Researcher: The target is the DUF4242 domain-containing protein from Alphaproteobacteria bacterium TMED194.

Target sequence: MKHFICTHTFHSEDTKKAYFEDNKDITSKEWFASVEGEKVKCIQHWLGDQDFWFCHWIAESENQIHEKLEAIGADKLFLTMAQEMGVYATSDEPNKKLYS

Starting binder: MTKRERVRAWARRFSDEELREFVERNEREIARREEEQRTDPEANTPLGRFLLRIWLQNFAIIKQVIAEVIAERAR

Computed backbone of the complex, before any changes:
Amino acid sequence: MKHFICTHTFHSEDTKKAYFEDNKDITSKEWFASVEGEKVKCIQHWLGDQDFWFCHWIAESENQIHEKLEAIGADKLFLTMAQEMGVYATSDEPNKKLYS
Amino acid sequence: MTKRERVRAWARRFSDEELREFVERNEREIARREEEQRTDPEANTPLGRFLLRIWLQNFAIIKQVIAEVIAERAR
């Protein structure tokens, strides 16, 4: 499985407003479950008050991220660009070899 | 499908006006973010700079493809 930083950019103010209205009551569990598949999932979501945000995705390929988002209709609201990252590290795993 | 091909397919879903508004809106957001990094030490972190750089790289591709689509439509 590969790690990706994805940028998500709303198409317009209207799709930004629709997104937040559609998701105003969603829990973290529900949100992450909605983007999970057999070989693709989002594990971190970073949202500010901007027209774009970032997510950390794990997938076998970049295309699986796009396919999942299209399947749930997210492509109608925002554009996604994915960039594979060669290293993923977290302070919760302090003894994991950093560069492997 | 390449990143450019995906962005081009996306851009073709919108009018020239919608594409220009997308670019203008995002350029304002970039300018606002860059100003925040200049004036607020808590906004100017290594992670914040890295993420903004990634977004700027992606946006440069998006702008170039939008310009190509608009130019193709004008011919």

Modeller: All structures and binding outcomes here are predicted, not measured.

Researcher: Is E29S/R33E/I54L in the binder good or bad for binding?

Modeller: Good, the prediction says. In helix 2, Ser29 hydrogen-bonds to target Asp51 and rests on Phe52, which Glu29 only grazed. Glu33 bonds to target Gln50, whereas Arg33 had no stable partner. In helix 3, Leu54 fits against target Ile5 and Gln83 more closely than Ile54 did. Any of these could contribute, and together they make the new incumbent.

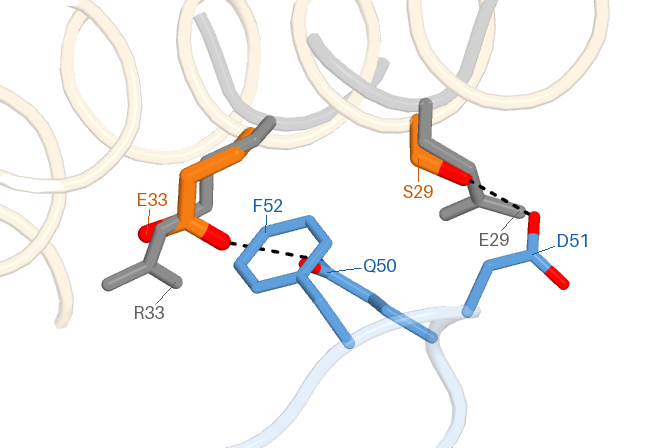
E29S and R33E near target Gln50, Asp51 and Phe52, with old side chains gray, new ones orange and target residues blue. In every panel, a dashed line is a polar contact in that particular model; the discussion ignores those that don't recur across predictions.

Researcher: How would binding shift with S29G/L54Q?

Modeller: It is predicted to weaken. Gly29 has no side chain to reach target Asp51 or Phe52, and polar Gln54 gives up the leucine's fit against target Ile5 and Gln83. Binder Trp55 loses packing too. Neither substitution is kept.

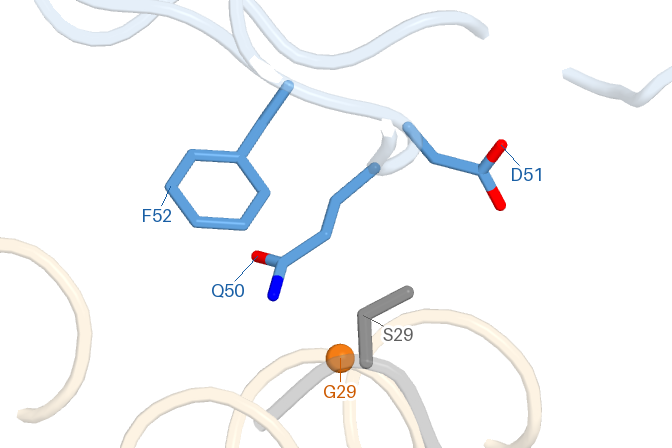
S29G beside target Gln50, Asp51 and Phe52.

Researcher: Does binding rise after R6M/R32H?

Modeller: No, predicted binding falls. In helix 1, Met6 still lies against target His66 but lacks the arginine's hydrogen bonds to it and Asn63. His32, shorter and mostly uncharged, loses the salt bridge to target Asp49. Either loss could matter, and the incumbent stays.

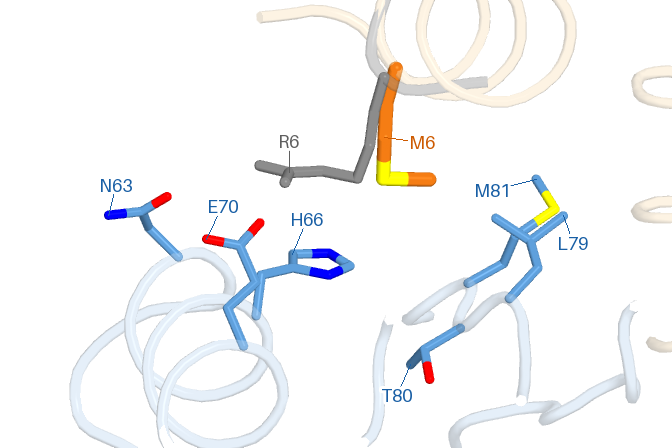
R6M with target Asn63, His66 and Met81 among the residues nearby.

Researcher: Is F22Y/F50S good or bad?

Modeller: Neither, as modelled. Tyr22 keeps the ring against target Thr9 and His11, adds contact with Phe10 and hydrogen-bonds to Thr9. Ser50 abandons the phenylalanine's contact with target Met85. A gain may offset a loss, or both may be minor. The pair is not adopted.

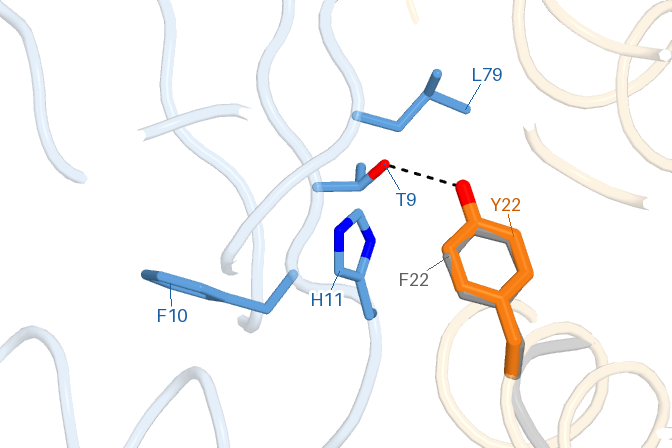
F22Y beside target Thr9, Phe10, His11 and Leu79.

Researcher: What would R6W/R32M do to binding?

Modeller: The prediction is weaker binding. Trp6 spreads over target His66, Leu79 and Thr80 but drops the arginine's hydrogen bonds, while neutral Met32 cannot pair with target Asp49. The extra surface apparently fails to repay the lost polar contacts, so both arginines remain.

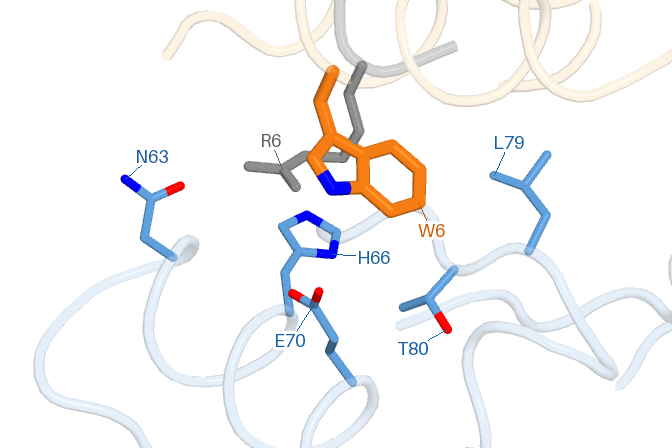
R6W near target Asn63, His66, Leu79 and Thr80.

Researcher: Does W10S/F14R raise binding?

Modeller: No, it falls sharply in the prediction. Trp10, in helix 1, hydrogen-bonds to target His11 and covers both it and Leu79, which little Ser10 hardly reaches. In the following loop, Arg14 keeps the phenylalanine's contact with target His11 and adds a hydrogen bond. I suspect the missing indole ring, though this pair cannot establish that. The incumbent stands.

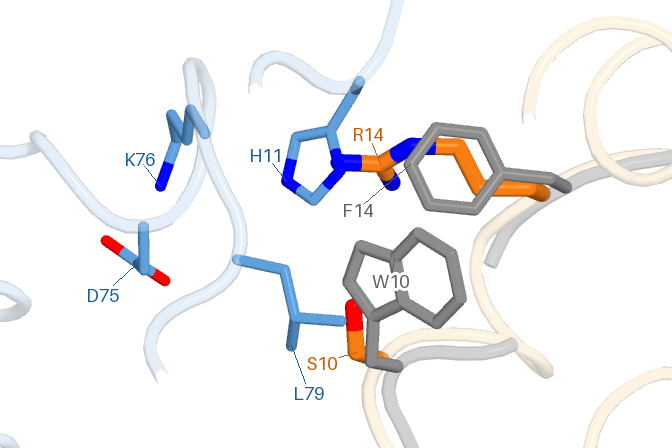
W10S and F14R around target His11, Asp75 and Leu79.

Researcher: Good or bad: R13W/F22Y/N58L?

Modeller: Neither, with predicted binding about level. Trp13 loses the arginine's hydrogen bond to the backbone of target Asp75, while Tyr22 again bonds to target Thr9. Leu58, in helix 3, stays against target Met81 but gives up the asparagine's bond to Thr7. The effects may cancel, and nothing is carried forward.

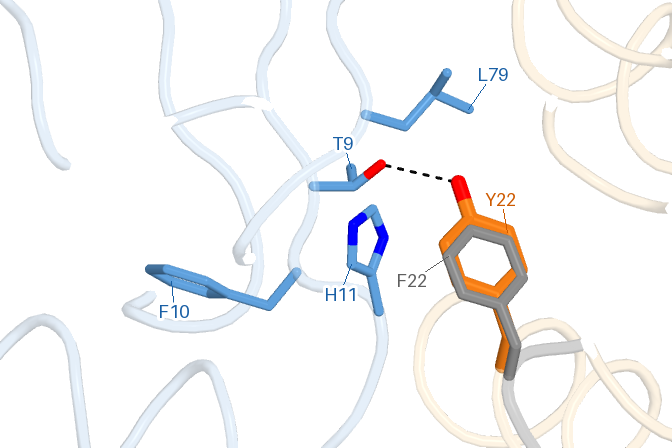
F22Y with target Thr9, Phe10, His11 and Leu79.

Researcher: How would binding shift with N58I alone?

Modeller: It is expected to strengthen. Ile58 trades the hydrogen bond to target Thr7 for nonpolar contact with that residue, and keeps Met81. Binder Arg6 now meets target Met81 too. Isoleucine branches close to the backbone, which may suit this spot, since Leu58 made no such contact with Thr7. This becomes the incumbent.

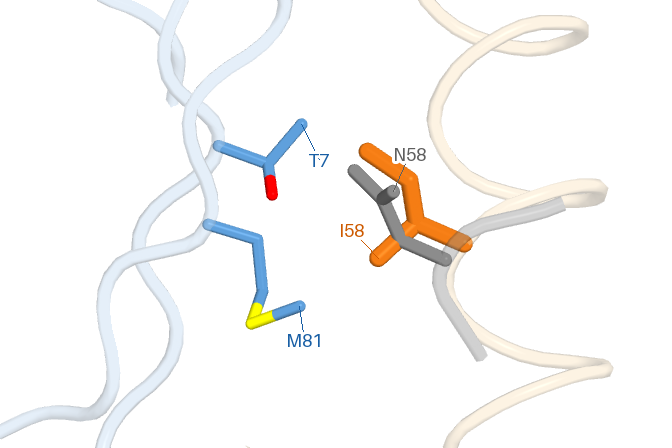
N58I beside target Thr7 and Met81.

Researcher: Does binding rise after W10L?

Modeller: No, the predicted drop is large. Leu10 still touches target His11 and Leu79, but it cannot hydrogen-bond to His11, and binder Arg13 loses its bond to the backbone of target Asp75. Hydrophobicity alone seems insufficient, with the indole's breadth, its NH donor or both needed. Trp10 stays.

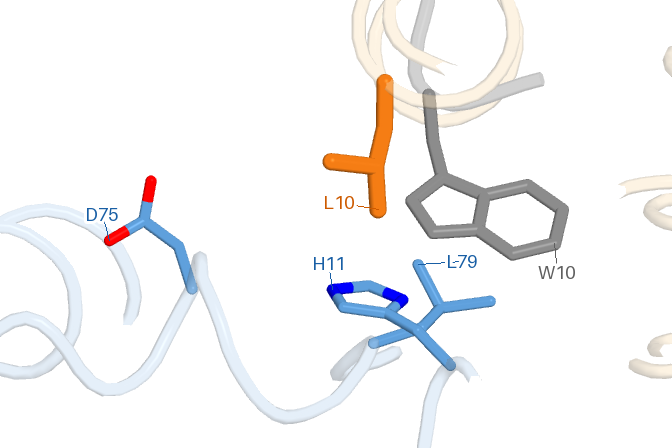
W10L near target His11, Asp75 and Leu79.

Researcher: Is N26F/L51Q/L54T good or bad?

Modeller: Very bad, by the prediction. Phe26 replaces a hydrogen bond to target Thr9 with plain contact. Gln51 still lies against target Phe54, but brings an amide to that nonpolar ring. Thr54 also meets that ring, leaving behind target Ile5, Thr7 and Gln83. Making this face of helix 3 more polar plausibly hurts, although the blame cannot be divided. All are discarded.

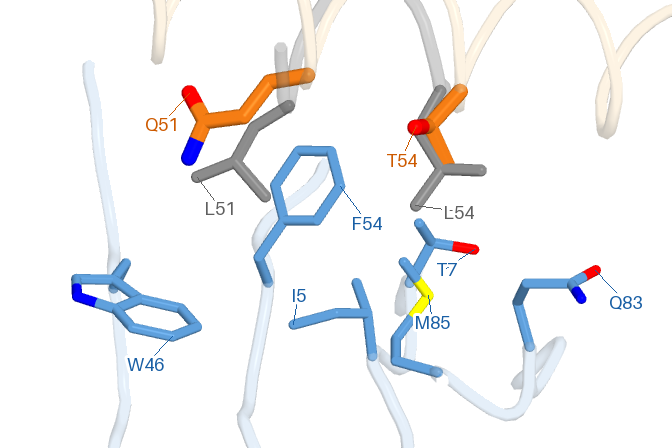
L54T and L51Q near target Ile5, Thr7, Phe54 and Gln83.

Researcher: How would binding respond to R25M?

Modeller: It would likely weaken. Arg25, in helix 2, donates hydrogen bonds to the backbone of target Phe10 and His11 and forms a salt bridge with Asp51. Met25 lies along target Ser12, Glu13 and Asp51 with none of that bonding. The site appears to need the charged guanidinium tip, so Arg25 remains.

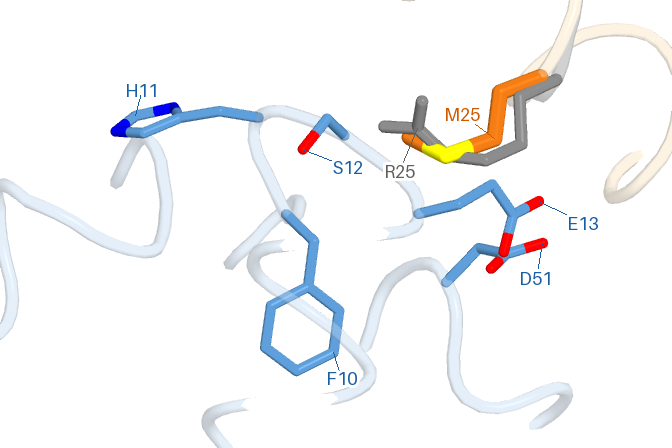
R25M among target Phe10, His11, Ser12, Glu13 and Asp51.

Researcher: Does V7A/W55F raise binding?

Modeller: Yes, predicted binding rises. Phe55 keeps the tryptophan's contacts with target Thr7, Phe52 and Phe54, though not Thr9. Ala7 largely withdraws from target Met81, which binder Ile62 now touches. Smaller side chains may let the helices settle better, but the contacts give no clear explanation. Both enter the incumbent.

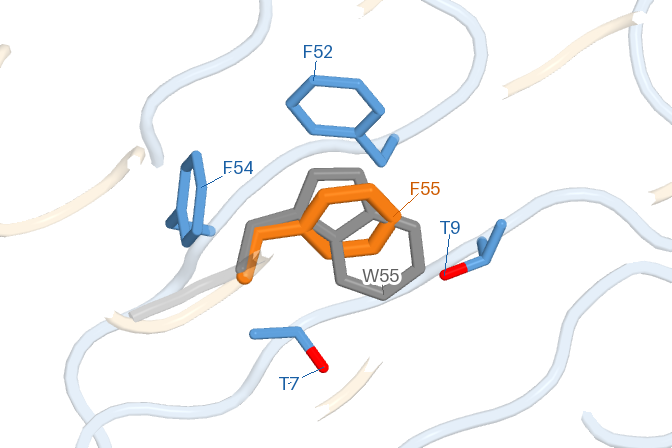
W55F beside target Thr7, Thr9, Phe52 and Phe54.

Researcher: Good or bad: S29E/I58N?

Modeller: Bad, as computed. Both restore starting residues. Glu29 bonds to the backbone of target Asp51, but brings like charges together and loses the serine's contact with Phe52. Asn58 exchanges packing against target Thr7 for a hydrogen bond, undoing an earlier gain. Repulsion may add to that cost, and the incumbent is unchanged.

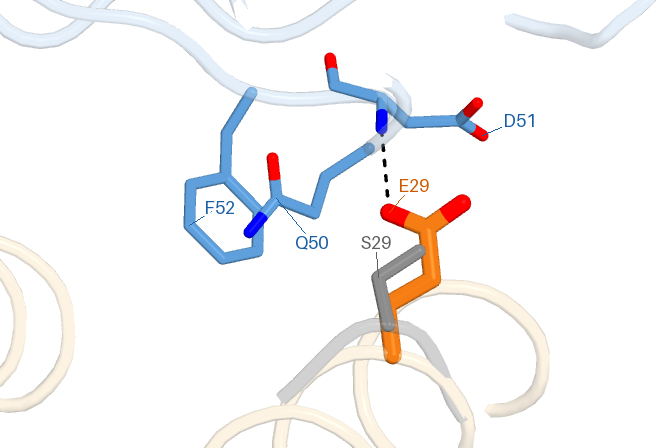
S29E near target Gln50, Asp51 and Phe52.

Researcher: How would binding shift with L51K/L52G/F55H?

Modeller: It is predicted to weaken greatly. Lys51 reaches target Trp46 as well as Phe54, but carries a charge onto an aromatic patch. His55 keeps target Phe52 while losing Thr7 and Phe54. Leu52 had little target contact, yet glycine there could destabilize helix 3. Each is a plausible cause, and none is kept.

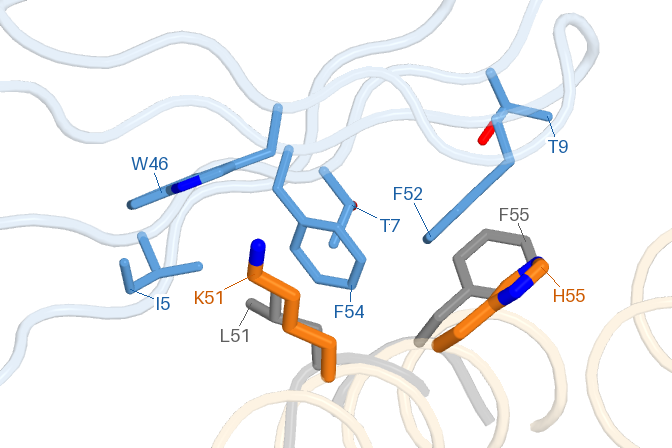
F55H and L51K near target Thr7, Trp46, Phe52 and Phe54.

Researcher: Does binding rise after R6H?

Modeller: No, it falls in the model. His6 still touches target His66 and finds a hydrogen bond to the backbone of Thr80, but loses the arginine's bond to His66 and its contact with Met81. Methionine and tryptophan also lacked that bond, so arginine's long reach with a donor at the tip probably matters. Arg6 stays.

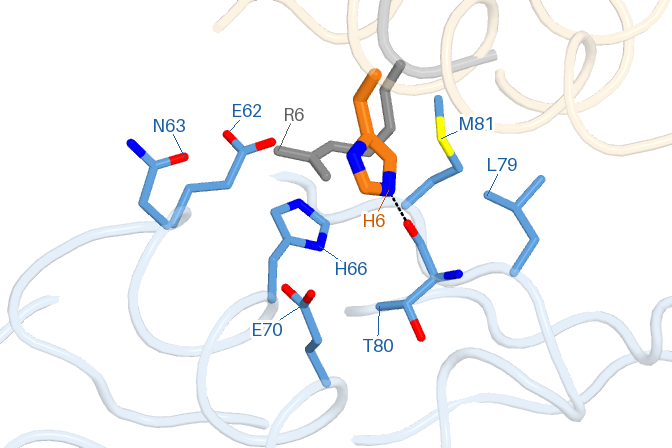
R6H near target His66, Thr80 and Met81.

Researcher: Is F14A/S29L/L52F good or bad?

Modeller: The prediction is very bad. Ala14 loses the ring's contact with target His11. Leu29 touches target Asp51 without the serine's hydrogen bond and leaves Gln50 and Phe52. The binder's new Phe52 meets the target's Phe52 more fully than leucine did, apparently too little to compensate. The incumbent holds.

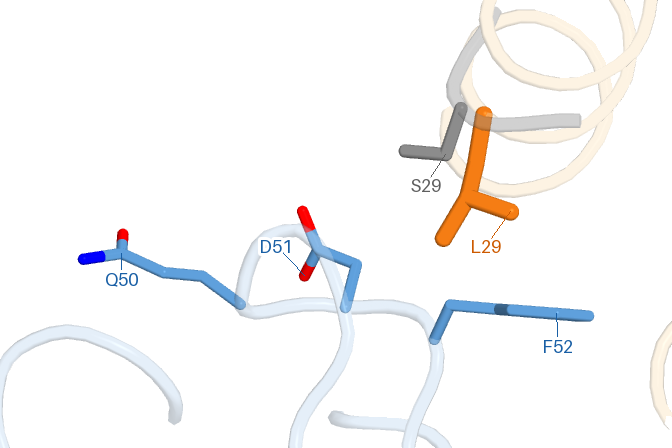
S29L beside target Gln50, Asp51 and Phe52.

Researcher: Which design is best overall?

Modeller: The one carrying V7A/E29S/R33E/I54L/W55F/N58I. It is predicted to bind far better than the starting design, with a confidently modelled interface.

Final binder: MTKRERARAWARRFSDEELREFVERNERSIAREEEEQRTDPEANTPLGRFLLRLFLQIFAIIKQVIAEVIAERAR

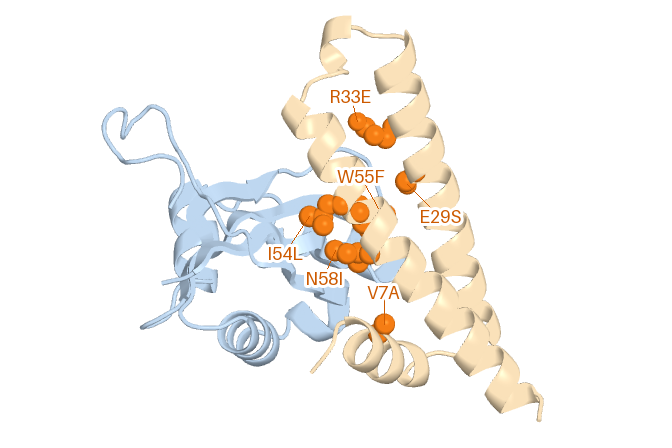
The whole final complex, with the target pale blue, the binder pale orange and side chains that differ from the start as orange spheres.

Researcher: What does this target want from a binder?

Modeller: The predictions favor a hydrophobic face on helix 3 against the target's strands. Binder Leu51, Leu54 and Phe55 cover target Ile5, Thr7, Phe52 and Phe54, while Ile58 and Ile62 extend the patch across Met81 and Leu79. Isoleucine at 58 is the one gain shown in isolation.

Around that face, they favor specific hydrogen-bond donors, with single substitutions supporting Trp10 at target His11, Arg25 at target Asp51 and the Phe10 and His11 backbone, and Arg6 at target His66. Evidence from combined substitutions supports a small hydroxyl-bearing residue at binder position 29, possibly helped by Glu33 at target Gln50. Phenylalanine or tyrosine seems acceptable at binder position 22.

They disfavor polar or charged side chains at binder positions 51, 54 and 55, an acid at 29 beside target Asp51, and exchanging those donors for purely hydrophobic side chains, even ones that still touch the target.